Interviewer: The surface covered by this binder is a mostly apolar patch on two target helices, edged by charged residues and running into a short loop. What should a reader know about it?

Designer: It belongs to an HTH luxR-type domain-containing protein from unclassified Pedobacter; such domains typically bind DNA. The binder is a nanobody, a single antibody domain with three variable loops, CDR1 to CDR3. All structures and outcomes here are computed; no binding has been measured.

Interviewer: These are the starting sequences, each numbered straight along the chain.
Target: MIYKSKFPLLIFKFNVQEILVLNLISEGLTNQQIGDKIFKSRRTIDGVRVMLLSKSGTKNTAALIAFGFRSGILV
Starting binder: QVQLQESGGGLVEAGGSLRLSCLGSGLFSSLFVVGWFRQAPGKEREFVASILLADGSTNYADSVKGRFTISRDNAKNTVYLQMSSLKPEDTAVYYCAGHSLRSPRVWGQGTQVTVSS

Computed backbone of the complex, before any changes:
């Protein structure tokens, strides 16, 4: 296992909801399923996904998940 | 396994207040969110409020904003719903529910709240 720094949250300023949503994206859930799990509308999760892409500088879900693992946000 | 149990329901006059508790047992620390839902007779279960357990951030249905407050005490494995300015329309069975990352939603058994006019 490759160790990485665990301070990516401070650099990218991800909030708790964004971290939860990123984790659920990495588990393969759709935005509707994520909304159901955290008691938010799908529209809210759509917005969170857009913000995750923007903050991470990635263009799609595959790149976002790869970013999550490379940055140490996901384990 | 996590189990949730509601308490604090009862009969209250319109304009009154009531505090519901959702007590968790087992792997309560595995939950990332707890929410309150309610179901009135003949209606579908509807969302009331939720709280993220890590940072305490909250979300409310429009119908209860300004009247209900959700809070947590992680040390006691408990989430609270403080209800004030109660209306007859708030009459329902109130359920708490929670999610962990990989497990199905966990529901409590419900507690009846009846608001008389």
């Amino acid at each position: 296992m490759i160790y990485k720094s665990k301070f990516p949250l401070l650099i990218f300023k991800f909030n708790v909801q964004e971290i939860l949503v990123l984790n659920l994206i990495s588990e393969g859930l759709t935005n509707q399923q994520i909304g159901d799990k955290i008691f938010k509308s799908r529209r809210t999760i759509d917005g969170v996904r857009v913000m995750l892409l923007s903050k991470s500088g990635t263009k799609n879900t595959a790149a976002l998940i790869a970013f999550g693992f490379r940055s140490g946000i996901l384990v | 396994q996590v189990q949730l149990q509601e308490s604090g329901g009862g009969l209250v006059e319109a304009g009154g207040s009531l505090r519901l508790s959702c007590l968790g047992s087992g792997l309560f620390s595995s939950l990332f969110v707890v929410g309150w839902f309610r179901q009135a007779p003949g209606k579908e279960r509807e969302f009331v409020a939720s709280i993220l357990l890590a940072d305490g951030s909250t979300n409310y249905a429009d119908s209860v904003k300004g009247r209900f407050t959700i809070s947590r005490d992680n040390a006691k494995n408990t989430v609270y719903l403080q209800m004030s300015s109660l209306k007859p329309e708030d009459t329902a069975v109130y359920y708490c529910a929670g999610h962990s990352l990989r497990s199905p939603r966990v529901w409590g058994q419900g507690t009846q709240v009846t608001v008389s006019s």

Designer: On the target, the first helix offers Val16, Gln17, Leu20, Asn23, Leu24 and Glu27. The second offers Asp36, Lys37 and Ile38, and the loop adds Phe39 and Lys40. In the starting model, binder residues Val33, Phe37, Phe47 and Ser50 gather around target Phe39, while binder Leu101 sits against Asn23, Leu24 and Glu27. This design is the first reference.

Interviewer: The first variant makes four changes. In CDR1, phenylalanine 32 to serine and valine 33 to leucine; in CDR3, alanine 97 to glycine and leucine 101 to asparagine. How does it fare?

Designer: It ranks far lower, so the reference stays. Phe32 had packed against target Leu20, Lys37 and Ile38, and Leu101 against the first helix. The variant has no reliable modelled placement, so no new contacts can be read. Small, polar Ser32 and polar Asn101 probably suit these apolar neighbors poorly, but the four changes can't be separated.

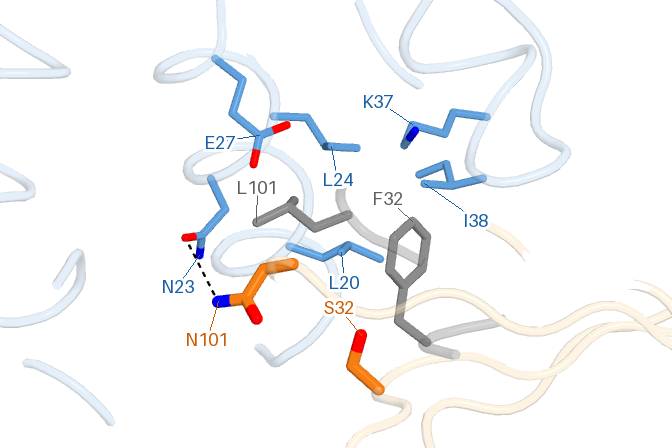
Phenylalanine 32 to serine and leucine 101 to asparagine near target Leu20, Asn23, Leu24, Glu27, Lys37 and Ile38, with the old side chains gray, the new ones orange and the target's residues blue. Here and below, any dashes link polar atoms that lie close in one sampled model; some don't hold up in repeat predictions, and the text doesn't count them.

Interviewer: Next come leucine 52 to glutamate and alanine 54 to arginine in CDR2, with arginine 102 to tyrosine in CDR3.

Designer: The calculation strongly disfavors this variant, and the reference is kept. Leu52 had touched target Gln17, Ala54 had touched Val16, and Arg102 had formed a salt bridge with Glu27. Tyrosine lacks the positive charge for that bridge, a likely cost, though the model can't position this variant with confidence and the shares remain unknown.

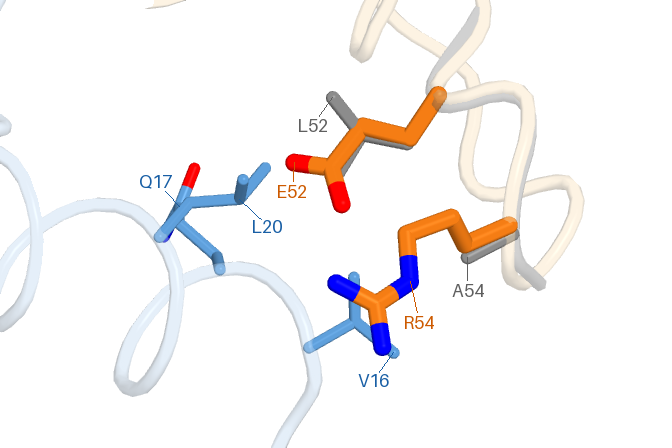
Leucine 52 to glutamate and alanine 54 to arginine near target Val16, Gln17 and Leu20, with the variant laid onto the earlier design's pose.

Interviewer: Now valine 33 to serine in CDR1, aspartate 55 to threonine in CDR2, and serine 100 and leucine 101 both to glycine in CDR3.

Designer: The modelled interface deteriorates badly, and nothing is carried forward. Before the changes, Val33 packed on target Phe39, Asp55 on Val16, and Leu101 on the first helix; the backbones of residues 100 and 101 also hydrogen-bonded to Lys37. No dependable pose replaces that picture. Glycine has no side chain to fill Leu101's place, which may be part of the loss.

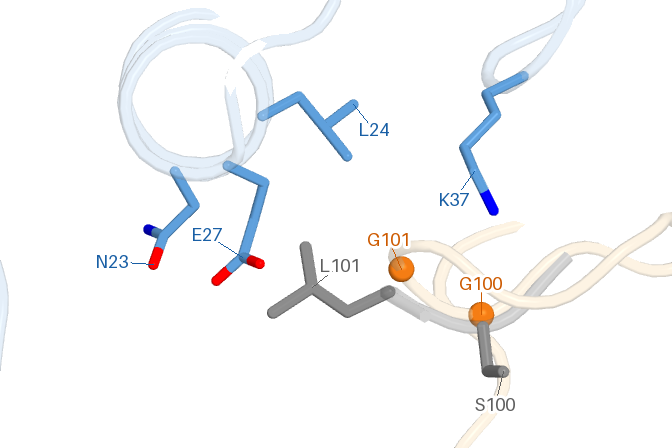
Serine 100 and leucine 101 to glycine near target Asn23, Leu24, Glu27 and Lys37, with the variant laid onto the earlier design's pose.

Interviewer: A single change follows, near the end of CDR3: arginine 105 to threonine.

Designer: Alone, it ranks far lower, and the reference keeps Arg105. That side chain hydrogen-bonds to the backbone of target Asp36 and packs on Phe39. Threonine is shorter and uncharged, so it probably can't replace both contacts in this design, although the variant's own pose is too uncertain to show what it does instead.

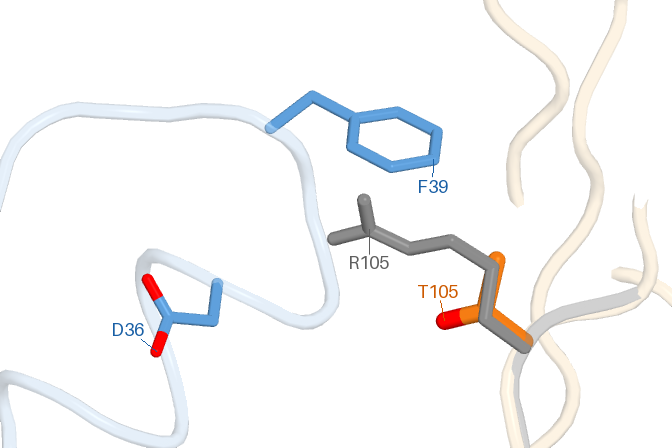
Arginine 105 to threonine near target Asp36 and Phe39, with the variant laid onto the earlier design's pose.

Interviewer: Another single change, this time in CDR1: valine 33 to isoleucine.

Designer: This one is favored by the calculation and becomes the reference. Ile33 keeps Val33's contact with target Phe39 and adds Ile38, plausibly because its side chain is larger and still apolar. Elsewhere, His99 gains a hydrogen bond to the backbone of Lys37, while Leu101 gives up its contact with Glu27.

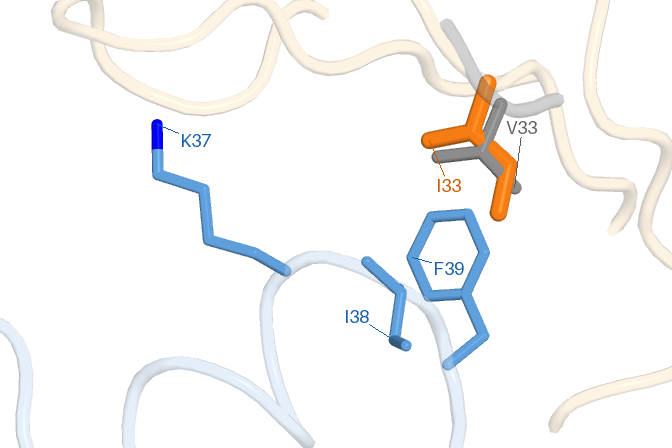
Valine 33 to isoleucine near target Lys37, Ile38 and Phe39.

Interviewer: From that reference, phenylalanine 32 goes to isoleucine and isoleucine 33 back to valine, both in CDR1, with serine 103 to glycine in CDR3.

Designer: The modelled interaction gets much weaker, and the reference stands. Phe32 had covered target Leu20, Lys37 and Ile38; Ile33 had covered Ile38 and Phe39; Ser103 had bonded to Lys37 through its backbone. The replacements are mild, and without a trustworthy pose the contacts don't explain so large a drop.

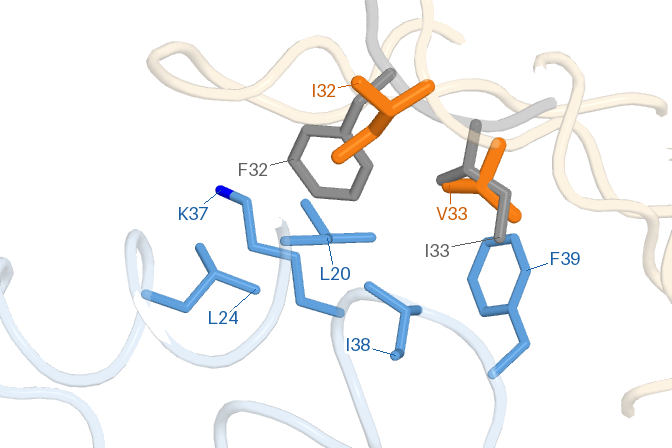
Phenylalanine 32 to isoleucine and isoleucine 33 to valine near target Leu20, Leu24, Lys37, Ile38 and Phe39.

Interviewer: Arginine 105 to threonine is tried again, now alongside Ile33.

Designer: It is again strongly disfavored, and Arg105 remains. The contacts at stake are the same: the side chain's hydrogen bond to the backbone of target Asp36, and its packing on Phe39. Ile33 doesn't make the shorter threonine acceptable, and once more the variant lacks a clear modelled position.

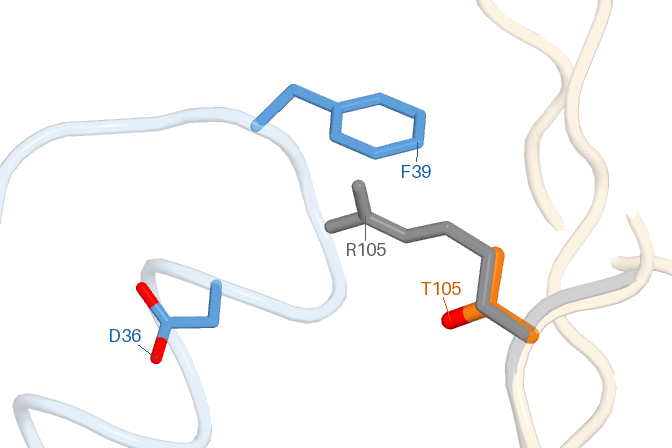
Arginine 105 to threonine near target Asp36 and Phe39, with the variant laid onto the earlier design's pose.

Interviewer: The next variant combines phenylalanine 32 to serine in CDR1 with serine 100 to aspartate and arginine 102 to lysine in CDR3.

Designer: It falls far below the reference, which is unchanged. Phe32 loses its aromatic bulk beside target Leu20, Lys37 and Ile38, and a small polar serine is a likely poor substitute. Lysine keeps the positive charge that Arg102 offers Glu27, so its share of the blame is unclear, as is that of Asp100. The prediction gives no usable new contacts.

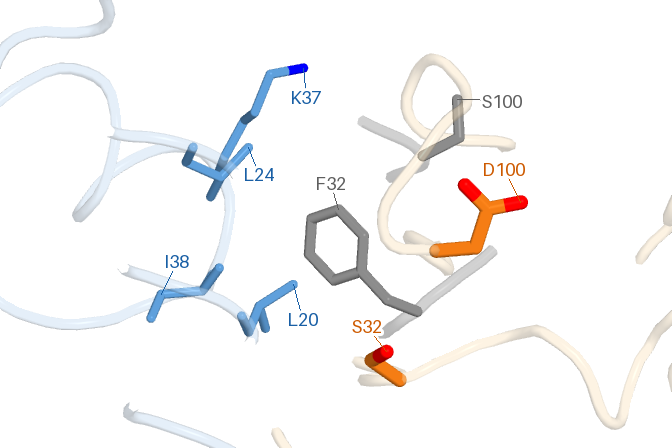
Phenylalanine 32 to serine and serine 100 to aspartate near target Leu20, Leu24, Lys37 and Ile38.

Interviewer: Then isoleucine 33 to valine in CDR1, alanine 54 to leucine in CDR2 and histidine 99 to asparagine in CDR3.

Designer: Together they rank higher, and all three are carried forward. Val33 gives up target Ile38 but holds Phe39. Leu54 now packs on Val16, which Ala54 hardly reached, perhaps thanks to its larger apolar side chain. Asn99 keeps its hydrogen bond to the backbone of Lys37 but leaves Phe39, and Leu101 regains Glu27. No single change can claim the gain.

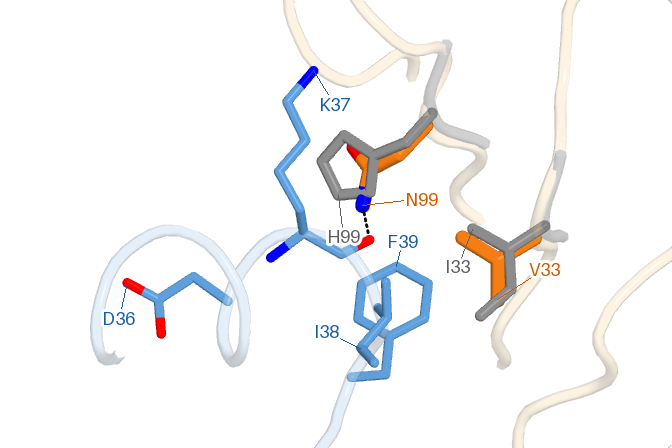
Isoleucine 33 to valine and histidine 99 to asparagine near target Asp36, Lys37, Ile38 and Phe39.

Interviewer: Four changes now: leucine 54 to methionine and asparagine 59 to serine in CDR2, alanine 97 to leucine and leucine 101 to proline in CDR3.

Designer: The calculation puts this variant far behind, so the reference holds. At risk are Leu54's contact with target Val16, Asn59's hydrogen bond to the backbone of Phe39 and packing on Lys40, and Leu101's packing on Asn23, Leu24 and Glu27. Proline is smaller than leucine and may cover that last group less well, but no firm pose confirms it.

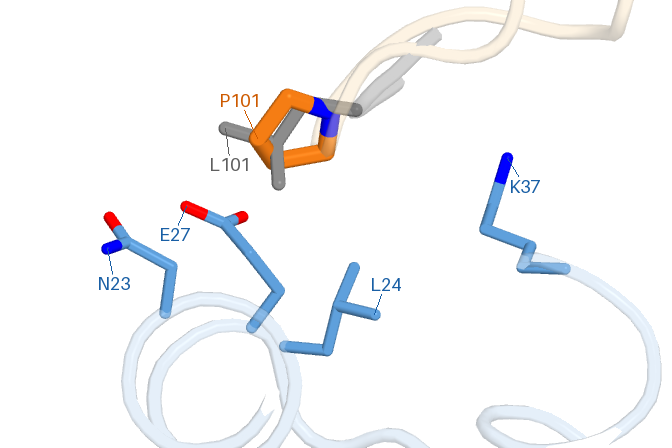
Leucine 101 to proline near target Asn23, Leu24, Glu27 and Lys37.

Interviewer: Another set of four: phenylalanine 32 to isoleucine in CDR1, and in CDR3 alanine 97 to proline, serine 103 to glycine and arginine 105 to threonine.

Designer: The modelled interface improves, and the whole set enters the reference. Ile32 retains target Leu20 but drops Lys37 and Ile38. Pro97 packs on Phe39, where Ala97 made only marginal contact; its larger apolar side chain may help. Gly103 keeps the backbone hydrogen bond to Lys37, and Val33 picks up Ile38. Thr105 has no lasting target contact, and Leu101 loses Glu27. Why threonine is acceptable in this company, after failing alone, the contacts don't reveal.

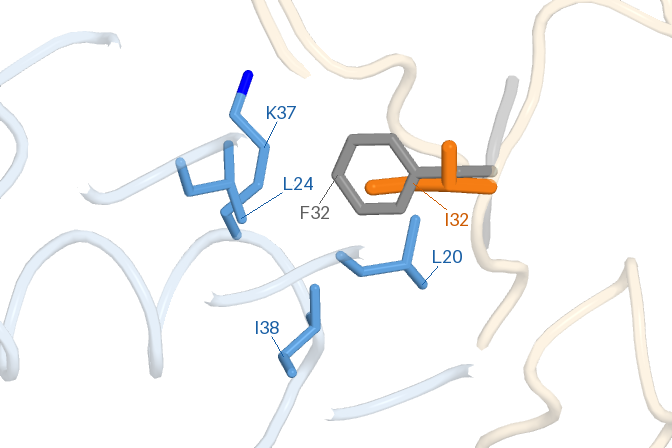
Phenylalanine 32 to isoleucine near target Leu20, Leu24, Lys37 and Ile38.

Interviewer: On that background, valine 33 goes to threonine in CDR1, aspartate 55 to valine and asparagine 59 to serine in CDR2, and glycine 103 to glutamate in CDR3.

Designer: It is heavily disfavored, and the reference stays, yet many contacts survive. Thr33 still packs on target Ile38 and Phe39 and adds a hydrogen bond to the backbone of Lys37. Val55 keeps Val16, Glu103 keeps its backbone bond to Lys37, and Asn99 gains one to the backbone of Asp36. Ser59 nearly loses Lys40, and Leu54 leaves Val16. Those losses look too modest to account for the fall.

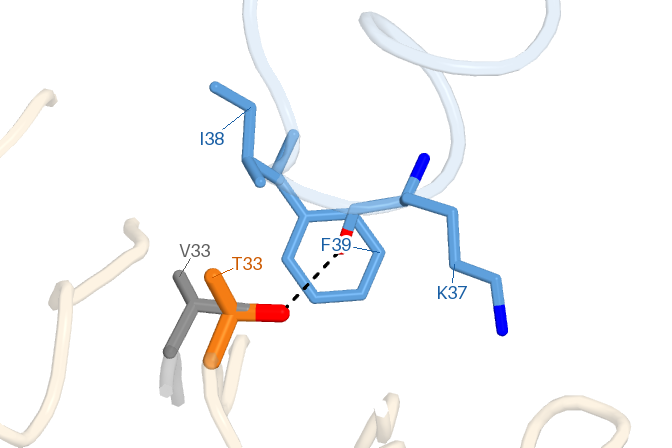
Valine 33 to threonine near target Lys37, Ile38 and Phe39.

Interviewer: Next, valine 33 to leucine in CDR1, with leucine 54 to alanine and asparagine 59 to leucine in CDR2.

Designer: This variant also ranks far lower and is set aside. Val33 had rested on target Ile38 and Phe39, Leu54 on Val16, and Asn59 on Lys40. Leu59 swaps a polar side chain for an apolar one beside a charged lysine, a possible mismatch, but the model settles on no convincing arrangement that would test it.

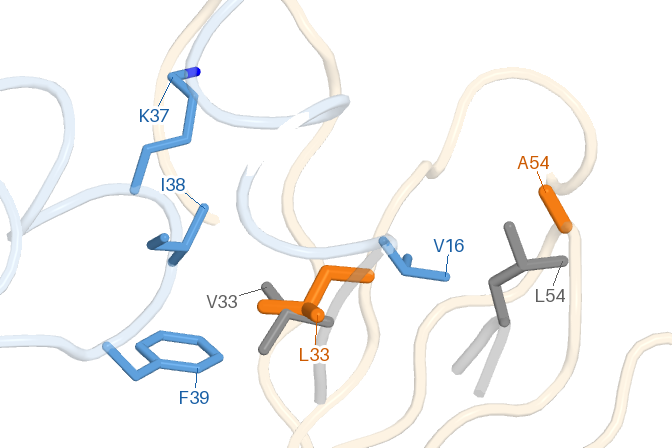
Valine 33 to leucine and leucine 54 to alanine near target Val16, Lys37, Ile38 and Phe39.

Interviewer: Isoleucine 32 to methionine in CDR1 comes with leucine 54 and asparagine 59 both to alanine in CDR2.

Designer: The calculation sees practically no difference, so the reference isn't replaced. Met32 keeps target Leu20 and adds Leu24, as a longer apolar side chain plausibly could. Ala54 still packs on Val16, and Leu101 regains Glu27, while Ala59 almost loses Lys40. Gains and losses may offset each other.

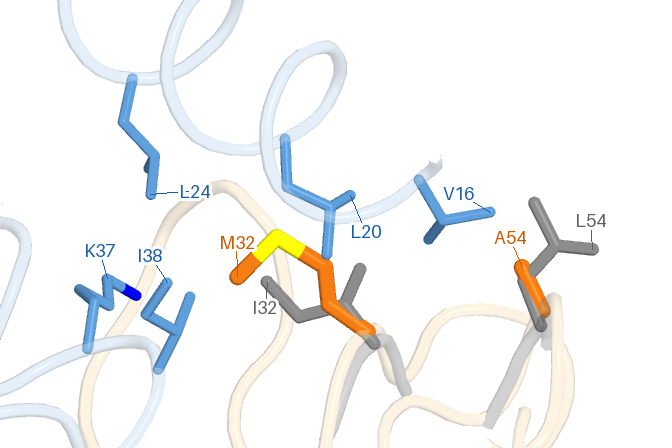
Isoleucine 32 to methionine and leucine 54 to alanine near target Val16, Leu20, Leu24, Lys37 and Ile38.

Interviewer: Now serine 50 to leucine and leucine 52 to phenylalanine in CDR2, plus asparagine 99 to aspartate in CDR3.

Designer: The modelled interaction weakens sharply, and no change is retained. Ser50 had sat against target Phe39, Leu52 against Gln17 and Leu20, and Asn99 had bonded to the backbone of Lys37. Bulkier side chains at 50 and 52 may crowd the interface, but the variant's placement is too doubtful to say.

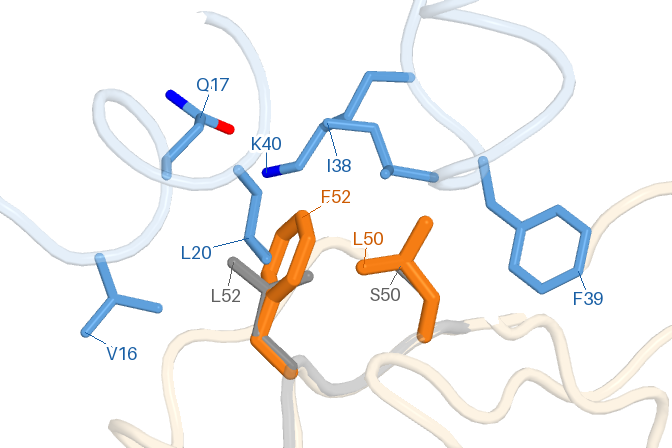
Serine 50 to leucine and leucine 52 to phenylalanine near target Val16, Gln17, Leu20, Ile38, Phe39 and Lys40, with the variant laid onto the earlier design's pose.

Interviewer: The following variant has valine 34 to arginine in CDR1, serine 50 to tyrosine and leucine 52 to isoleucine in CDR2, and leucine 101 to tyrosine in CDR3.

Designer: It drops a long way in the ranking, leaving the reference as it was. Val34 only grazes target Phe39, Ser50 packs on that same residue, Leu52 covers Gln17 and Leu20, and Leu101 covers Leu24. Arginine brings charge and bulk to a previously apolar position, one possible cause among four changes, with no secure pose to decide between them.

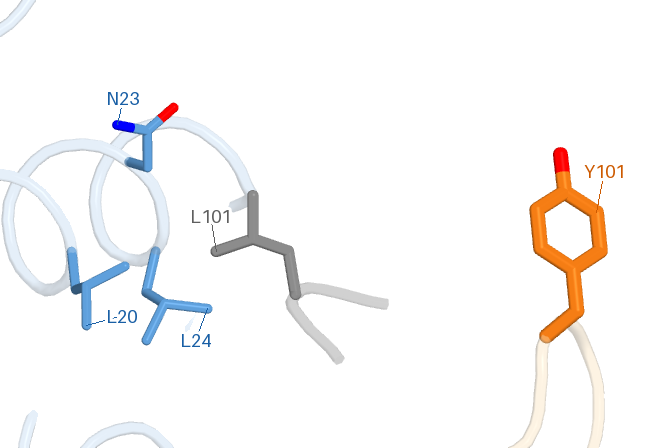
Leucine 101 to tyrosine near target Leu20, Asn23 and Leu24, with the variant laid onto the earlier design's pose.

Interviewer: And glycine 35 to proline, alone, in CDR1?

Designer: It is strongly disfavored, and Gly35 stays. Glycine makes only slight contact with target Phe39, so lost contacts can't explain the result. Proline's added bulk may be poorly tolerated there, but the prediction yields no clear pose to show how.

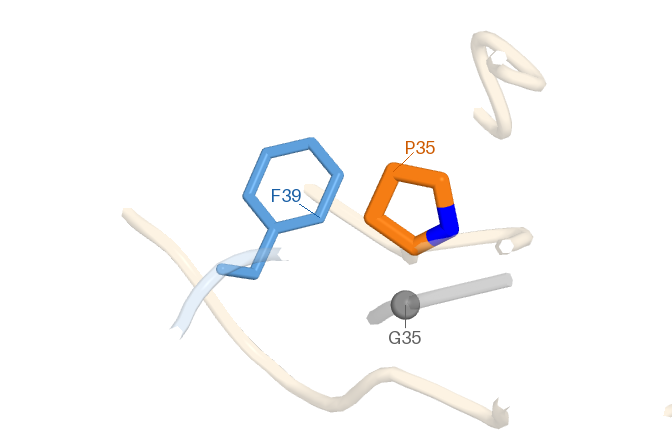
Glycine 35 to proline near target Phe39.

Interviewer: Which design stands as the overall best?

Designer: The one that took on Ile32, Pro97, Gly103 and Thr105 together, with Leu54 and Asn99 already in place and valine again at 33. It ranks far above the start, though its predicted interface is only moderately confident.
Best binder: QVQLQESGGGLVEAGGSLRLSCLGSGLFSSLIVVGWFRQAPGKEREFVASILLLDGSTNYADSVKGRFTISRDNAKNTVYLQMSSLKPEDTAVYYCPGNSLRGPTVWGQGTQVTVSS

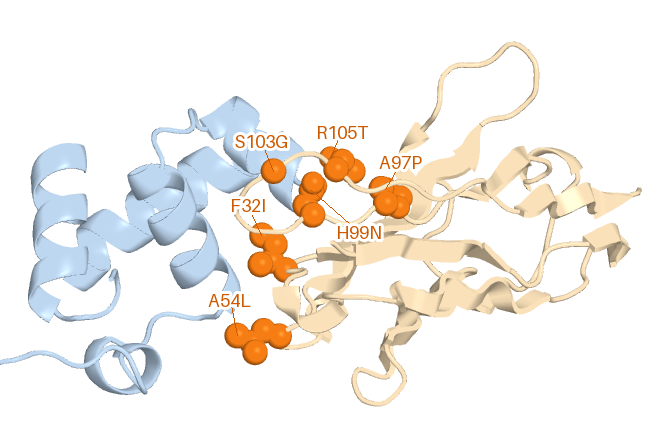
The whole final complex, with the target pale blue, the binder pale orange, and the side chains that differ from the start shown as orange spheres.

Interviewer: So what does this target want from a binder?

Designer: The predictions favor apolar side chains over its apolar patch. At 32, phenylalanine, isoleucine and methionine all appear in well-ranked designs, while serine appears only in poor ones. At 33, valine and isoleucine both work, and isoleucine has support as a single change; leucine, serine and threonine occur only in failed combinations. Leucine at 52 and 101 is kept throughout, as every variant altering either fails, always with other changes present.

Around target Phe39, the best design uses Pro97 and small Ser50, with framework Phe37 and Phe47. At 54, leucine and alanine both reach Val16. Arg102 pairs with Glu27 and is worth keeping, though neither replacement was tested alone. Asn99 and the backbones of 100, 101 and 103 hold Lys37, so changes there call for caution.

The clearest warning is proline at 35, which fails alone. Threonine at 105 also fails alone, twice, yet belongs to the best design, so its value depends on its companions. Polar or charged replacements at the apolar contacts are best avoided, but most were tried in groups, and that advice remains tentative.